Target, the DUF6907 domain-containing protein from Nocardioides sp.: MNAPSHPGLGSDDACPPWCRRDHTAGDHPEDRHHQSSAHLVAMVTGRPTLDPDDQAQPVSAVIRLVRRLGSETTWLELLSEEGPEVRLVVTTESARRLLLDVQRLLTTAET

Starting nanobody, numbered sequentially along its chain: EVQLVESGGGVVQPGGSLRLSCVASRITHFVHAWAWYRQTPGNQRDWLATIQRKPKPRYADSVKGRFTVSRDNAKNTVYLQMNSLRPEDTALYYCRDLFLEYWGQGTLVTVSS

Folding the sequences together gives this model.
């Protein structure tokens, strides 16, 4: 086991190193979670196989890590800010697997 | 750099109303989730309301039914309509970008007879 102890056992939860949330506020319980710095991601989305006239649309999205208080599970969350709704919320395990598979497919597309 | 600026604070009598505004300074920045908090001296900032892109707004029990949060995405602005104000609502009111973790500087609301 390479990891140090998880942030907390029982009721309290220490911040992971990536957490940038200000926990000093009296947040509602549903908003109590750890979160990383967010990154803005510019993307182009569309429906090329469904509607020949429905062309590329720009999307601005936010990607970040989140973990509920008291949980050991870390999620990668990508949510659109403007433009068409885009939502991806997966565990970091799934995100790593997706990254590898996407990279493999993109290598194929360059041939 | 995003800067959040609150406005609309002031002095009002009990039972009165105020509307607070908070605008994000960078026009290209979309705030995914806005929240309002308030703070009295010597205490932590207390959550009042949250508004996201799609879900219904959420409110603290102490303000539910009296306060309404709304947003105007074209103006990159969040509002807090405060009705039936009470002396215990006297506080410094802050807006927050929950996703990018920015805070405003605060606007003072004083409810006094």

All structures and effects on binding described here came from computation, and none was measured in an experiment.

## Candidate 1

Leu98Gly and Leu100Tyr changed the nanobody's CDR3. The starting design, which was the first baseline, had no reliable binding pose, so neither leucine had known partners. The pair was predicted to destabilize the complex. The pose remained uncertain, leaving no contacts to explain why.

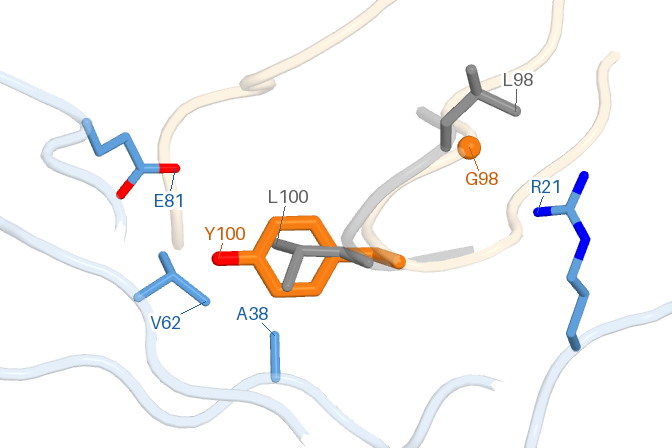
Leu98Gly and Leu100Tyr with target Arg21, Ala38, Val62 and Glu81; in close-ups, old side chains are gray, new ones orange and target residues blue. Throughout, dashed lines are the polar contacts of just the one model drawn; some don't hold up in repeat predictions, and the text doesn't count them.

## Candidate 2

Phe30Leu in CDR1 accompanied Arg96Ser in CDR3, both at positions without established contacts. Destabilization was predicted. Removing an aromatic ring and a positive charge left the placement unresolved, and the cost could not be assigned to either.

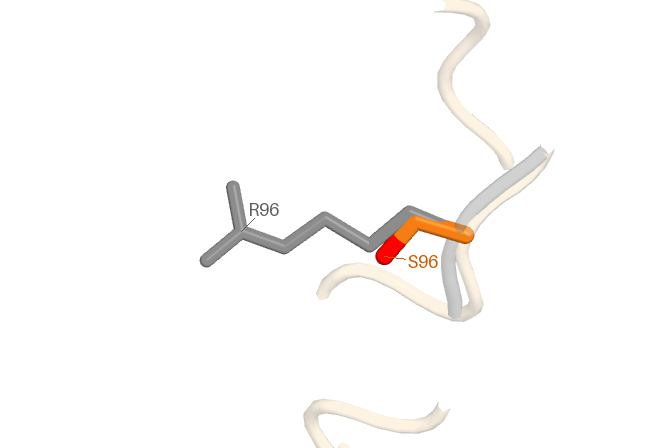
Arg96Ser, with the old binder laid onto the new pose and no target residue close enough to draw.

## Candidate 3

Phe30Tyr in CDR1, Thr50Pro and Arg58Ser in CDR2, and Leu100Glu in CDR3 replaced residues whose partners were likewise unknown. Predicted stability was about unchanged, and the baseline stayed. Tyr30 lay against target Glu81, but Ser58 only grazed target His28, Glu100 only brushed target Ala38, and Pro50 made no lasting contact. Such light contact probably added little.

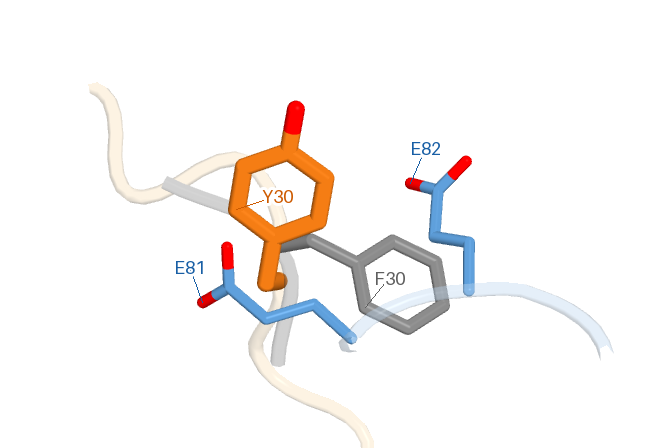
Phe30Tyr with target Glu81 and Glu82.

## Candidate 4

Arg53Phe and Arg58Ser removed positive charges from CDR2, where no contacts had been established for the baseline. Together they were predicted to destabilize the complex. No dependable pose emerged, although losing cations could plausibly hurt against an acidic target.

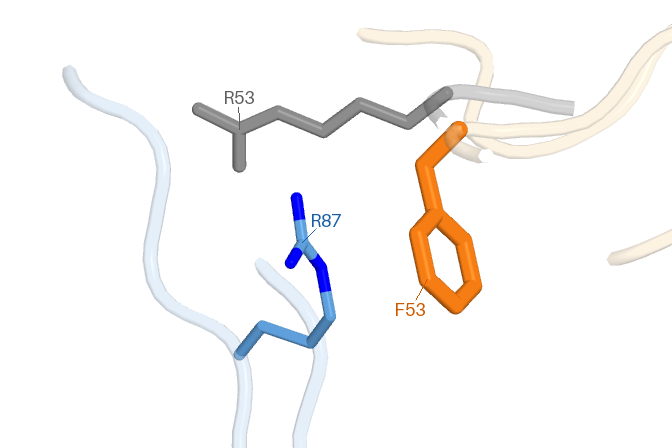
Arg53Phe with target Arg87, the old binder laid onto the new pose.

## Candidate 5

Glu101Tyr exchanged a CDR3 carboxylate with no known partner for an aromatic ring. The complex was predicted to become less stable. Its geometry stayed too uncertain to suggest a cause.

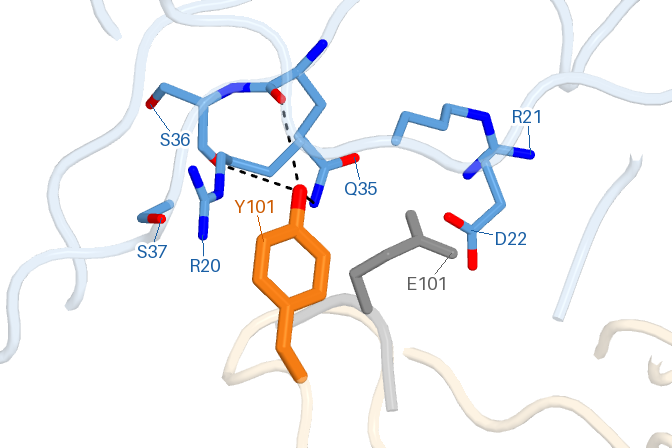
Glu101Tyr with target Arg20, Arg21, Asp22, Gln35, Ser36 and Ser37.

## Candidate 6

Gln52Lys added a charge to CDR2, and Glu101Asp shortened the CDR3 acid. Neither original residue had a defined contact. The mutations were predicted to stabilize the complex and became part of the baseline.

A defined pose now appeared. Lys52 formed a salt bridge with target Asp31, while Asp101 rested against target Arg21 and hydrogen-bonded to the backbone of target Asp22. Complementary charges at separate sites may have fixed the orientation, though neither mutation was tested alone.

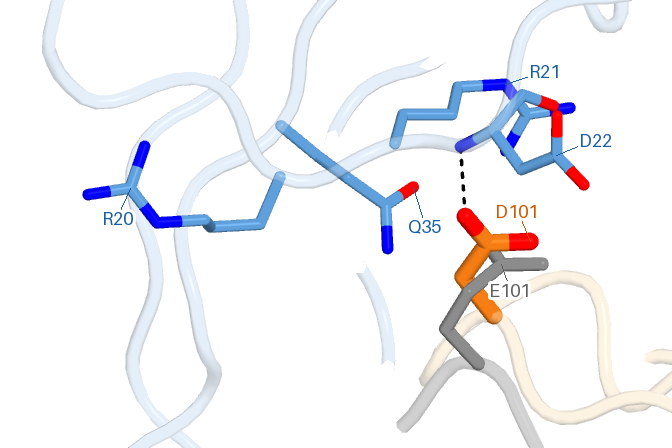
Glu101Asp with target Arg20, Arg21, Asp22 and Gln35.

## Candidate 7

This candidate combined Thr28Ile in CDR1, Arg58His, Arg96Ser and Asp101Gly. Thr28 had skimmed target Glu82, Arg58 had formed a salt bridge with target Glu30, and Asp101 had engaged target Arg21 and Asp22. Arg96, despite lying near the like-charged target Arg21, had paired with target Asp27 and hydrogen-bonded to the Asp22 backbone.

The set was predicted to destabilize the complex severely. The defined pose disappeared, probably because several polar anchors were removed together.

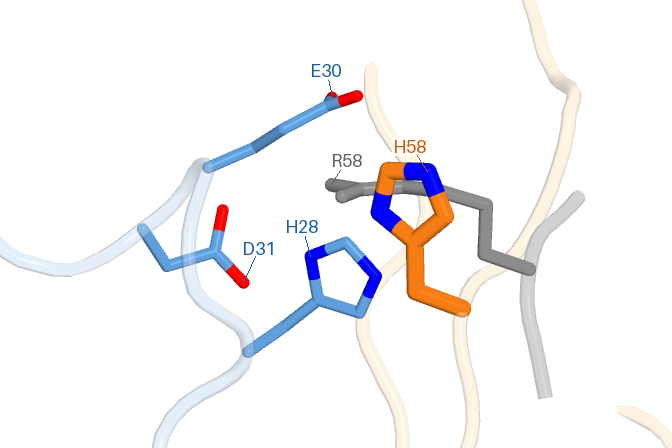
Arg58His with target His28, Glu30 and Asp31.

## Candidate 8

Arg58His was joined by Leu98Trp, Phe99Tyr and Asp101Tyr. Arg58 and Asp101 had made the contacts just described, and the Leu98 backbone had bonded to target Arg21. Phe99 had packed against target Val62, Arg64 and Leu79, with backbone hydrogen bonds to target Gln35 and Arg64.

A large destabilization was predicted, again without a trustworthy pose. Bulkier side chains may have crowded CDR3, but the lost charges offered an equally plausible explanation.

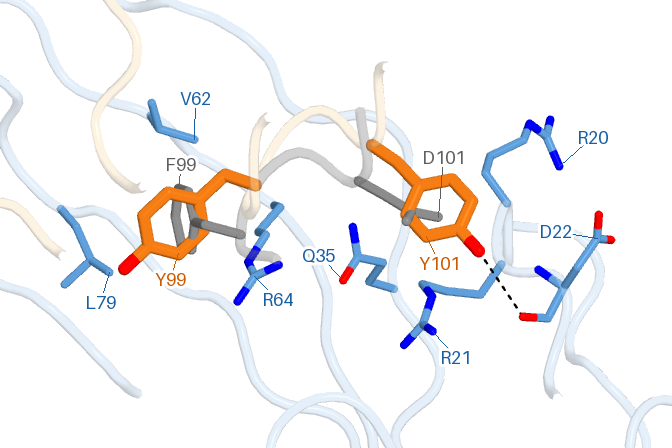
Phe99Tyr and Asp101Tyr with target Arg20, Arg21, Asp22, Gln35, Val62, Arg64 and Leu79.

## Candidate 9

Arg96Lys kept the positive charge of the residue linking target Asp27 and the Asp22 backbone. This single mutation was predicted to destabilize the complex greatly, and the pose became uncertain. Charge alone seemed insufficient: arginine's longer reach and flat guanidinium group can serve separate acceptors in a way that lysine's amine may not reproduce.

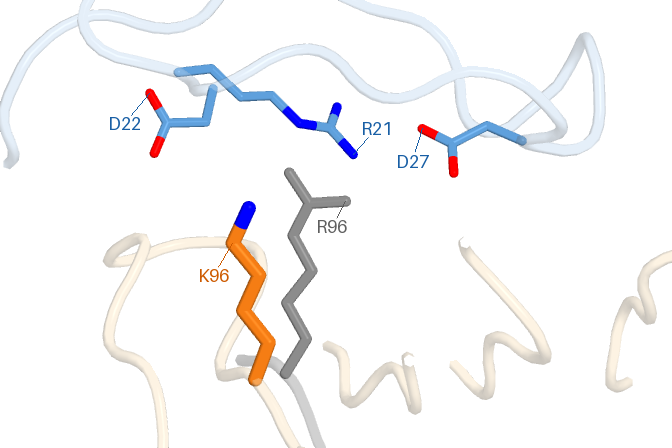
Arg96Lys with target Arg21, Asp22 and Asp27.

## Candidate 10

Ala33Lys lengthened a CDR1 residue that had made no persistent target contact. It was predicted to stabilize the complex greatly and was carried into the baseline.

Lys33 formed a salt bridge with target Asp31, which alanine could neither reach nor complement. Nanobody Arg53 also gained hydrogen bonds to the backbone of target Ser80, Glu81 and Gly83. The new ion pair may therefore have helped seat the neighboring CDR2 as well.

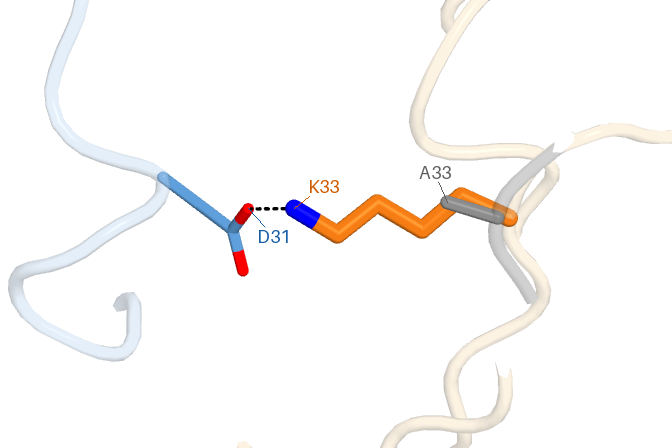
Ala33Lys with target Asp31.

## Candidate 11

Arg96Asn and Asp101Ser put neutral polar groups in place of the charged residues addressing target Arg21, Asp22 and Asp27. Predicted stability fell sharply.

Asn96 had no steady partner, and Ser101 only brushed target Arg20, Arg21 and Gln35. Nanobody Phe99 lost its backbone bond to target Arg64, and Trp103 left target Ala25. New contacts from nanobody Gln44 to Ala25 and from the Leu98 backbone to Gln35 apparently could not replace the charged anchors.

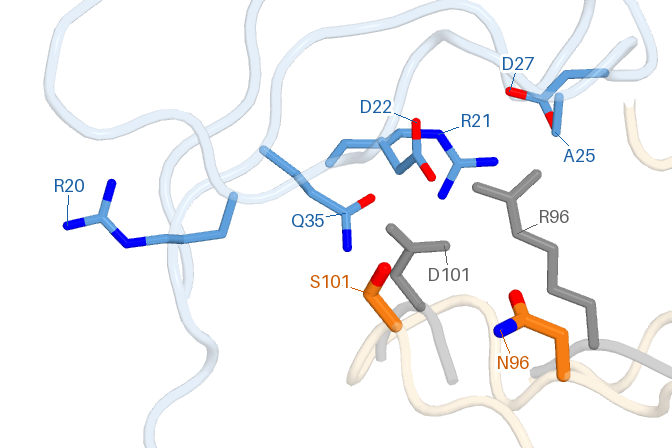
Arg96Asn and Asp101Ser with target Arg20, Arg21, Asp22, Ala25, Asp27 and Gln35.

## Candidate 12

Arg58Tyr replaced a residue that lay against target His28 and formed a salt bridge with target Glu30. The mutation was predicted to destabilize the complex.

Tyr58 kept the His28 packing but offered Glu30 only a neutral hydrogen bond. In the framework, Arg45 exchanged its backbone bond to target Gly26 for one to target Thr24, while Tyr37 and Trp103 lost contact with target Ala25. Either the missing ion pair or this rearrangement could have been responsible.

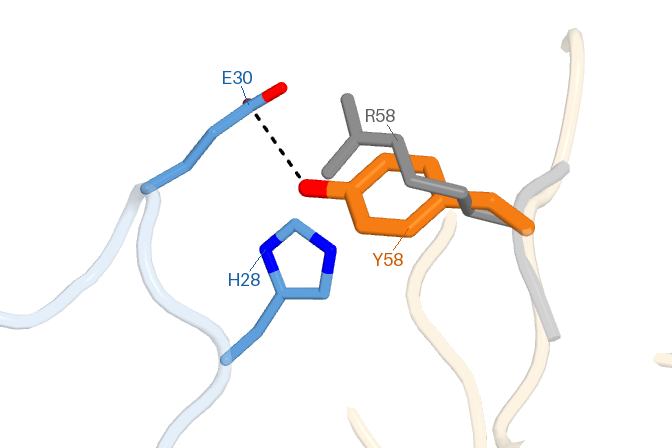
Arg58Tyr with target His28 and Glu30.

## Candidate 13

Arg58Tyr returned alongside Phe30Leu, His32Leu and Phe99Ile. Arg58 had contacted target His28 and Glu30. In CDR1, Phe30 had rested on target Glu81 and Glu82, and His32 on target Leu79. Phe99 had covered target Val62, Arg64, Glu77 and Leu79, its backbone bonding to Gln35 and Arg64. The combination was predicted to stabilize the complex and became the baseline.

Leu32 spread across Leu79, Ser80 and Glu81, and nanobody His29 gained packing on Glu81. Leu30 made only glancing contact, Tyr58 retained just His28, and Ile99 kept the Gln35 bond and Arg64 packing. The framework shifted as before, with Gln44 also meeting Ala25. Since Arg58Tyr alone had been unfavorable, the gain probably depended on its companions, perhaps through a closer CDR1 fit.

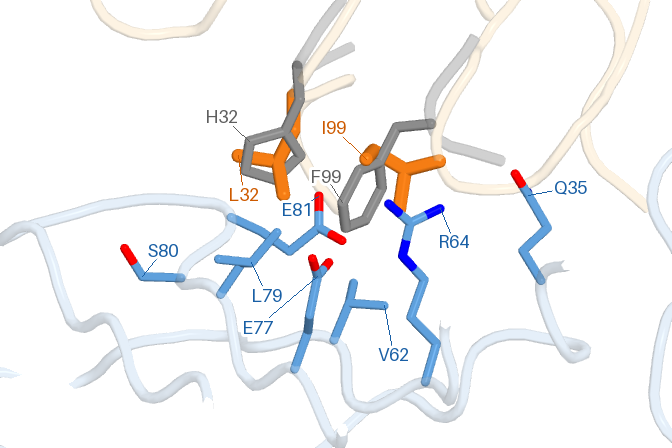
His32Leu and Phe99Ile with target Gln35, Val62, Arg64, Glu77, Leu79, Ser80 and Glu81.

## Candidate 14

His29Ile altered a residue lying on target Leu40 and Glu81. Ile99Asn altered one that packed against target Arg64 and bonded through its backbone to target Gln35. A large destabilization was predicted.

Ile29 retained only Leu40. Asn99 kept the Gln35 bond and added backbone and side-chain hydrogen bonds to Arg64 in place of packing. Those bonds may not have repaid the cost of stripping water from an amide, although the lost Glu81 contact could also have mattered.

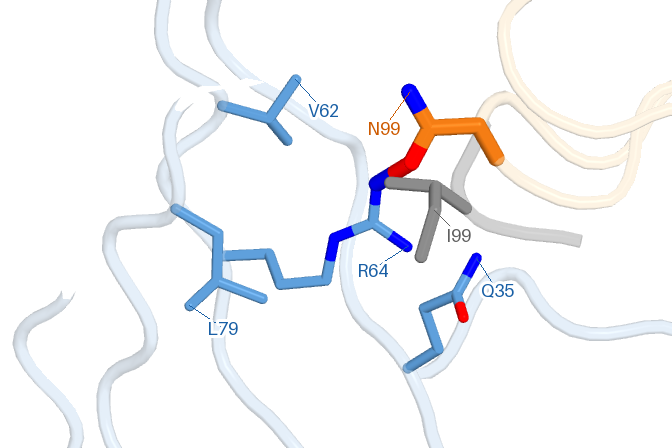
Ile99Asn with target Gln35, Val62, Arg64 and Leu79.

## Candidate 15

Leu32Phe enlarged the side chain resting on target Leu79, Ser80 and Glu81. Predicted stability hardly moved, so leucine stayed. Phe32 kept Leu79 and Glu81 but not Ser80, suggesting that the patch accepted either hydrophobic shape without rewarding bulk.

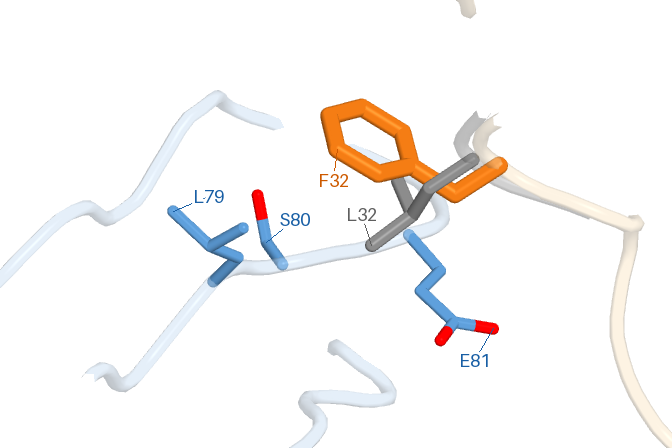
Leu32Phe with target Leu79, Ser80 and Glu81.

## Candidate 16

Thr28Phe and His29Phe placed phenyl rings in CDR1, where Thr28 had grazed target Glu82 and His29 had packed on target Leu40 and Glu81. They were predicted to leave stability about the same and were not retained. Phe28 merely brushed Glu81, whereas Phe29 added target Ser60, Ala61 and Val62 to the histidine's partners. The contacts did not explain why broader packing brought no gain.

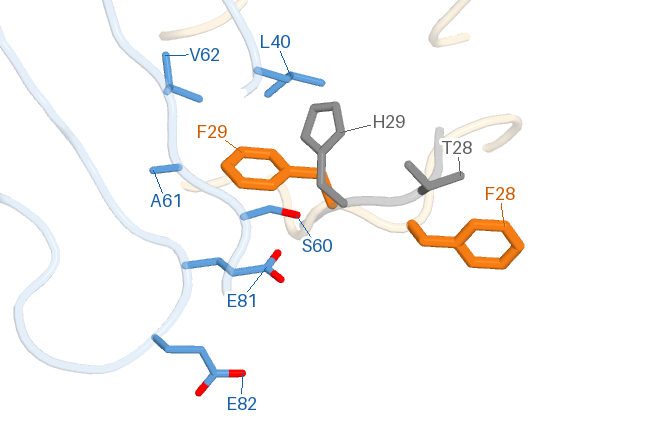
Thr28Phe and His29Phe with target Leu40, Ser60, Ala61, Val62, Glu81 and Glu82.

## Candidate 17

Leu30Ser shrank a side chain in light contact with target Glu81 and Glu82. No appreciable change in stability was predicted, and the baseline stood. Ser30 still skimmed Glu81, consistent with a peripheral position that contributed little.

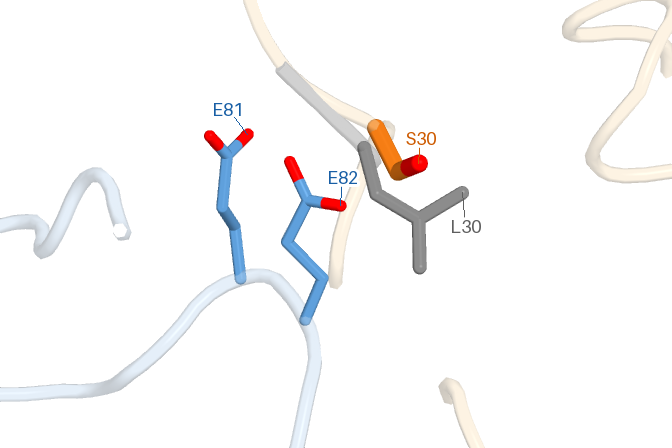
Leu30Ser with target Glu81 and Glu82.

## The resulting design

Candidate 13 was the best overall: EVQLVESGGGVVQPGGSLRLSCVASRITHLVLKWAWYRQTPGNQRDWLATIKRKPKPYYADSVKGRFTVSRDNAKNTVYLQMNSLRPEDTALYYCRDLILDYWGQGTLVTVSS

It carried Phe30Leu, His32Leu, Ala33Lys, Gln52Lys, Arg58Tyr, Phe99Ile and Glu101Asp. Its complex was predicted to be far more stable than the starting one, with moderate confidence in the interface.

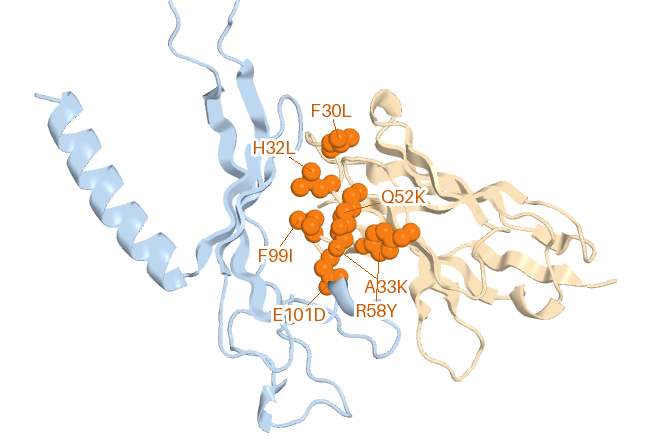
The final complex, with the target pale blue, the binder pale orange and side chains that differ from the start as orange spheres.

## What the target asked of a binder

The predictions favored positive side chains facing the target's acids. Nanobody Lys33 paired with Asp31, the clearest single gain, while Lys52 finally paired with Glu30 and Lys54 with Glu85. Position 96 called specifically for arginine, linking Asp27 and the Asp22 backbone. Beside it, Asp101 suited target Arg21 and Asp22, though its contribution was never isolated.

Packing completed the modelled interface: leucine or phenylalanine at nanobody position 32 against target Leu79 and Glu81, a ring at 29 against Leu40 and Glu81, and a hydrophobic residue at 99 against Arg64. Nanobody Arg53 hydrogen-bonded to target Ser80 and Gly83, and framework Tyr37, Gln44, Arg45, Trp47 and Trp103 lined the target's loop from Asp22 to His28. Position 30 tolerated a small polar residue.

The predictions argued against replacing Arg96, even with lysine, against giving up the salt bridge at position 58 without other changes, and against trading packing at 29 and 99 together for extra hydrogen bonds. Added aromatic bulk in CDR1 brought no predicted benefit.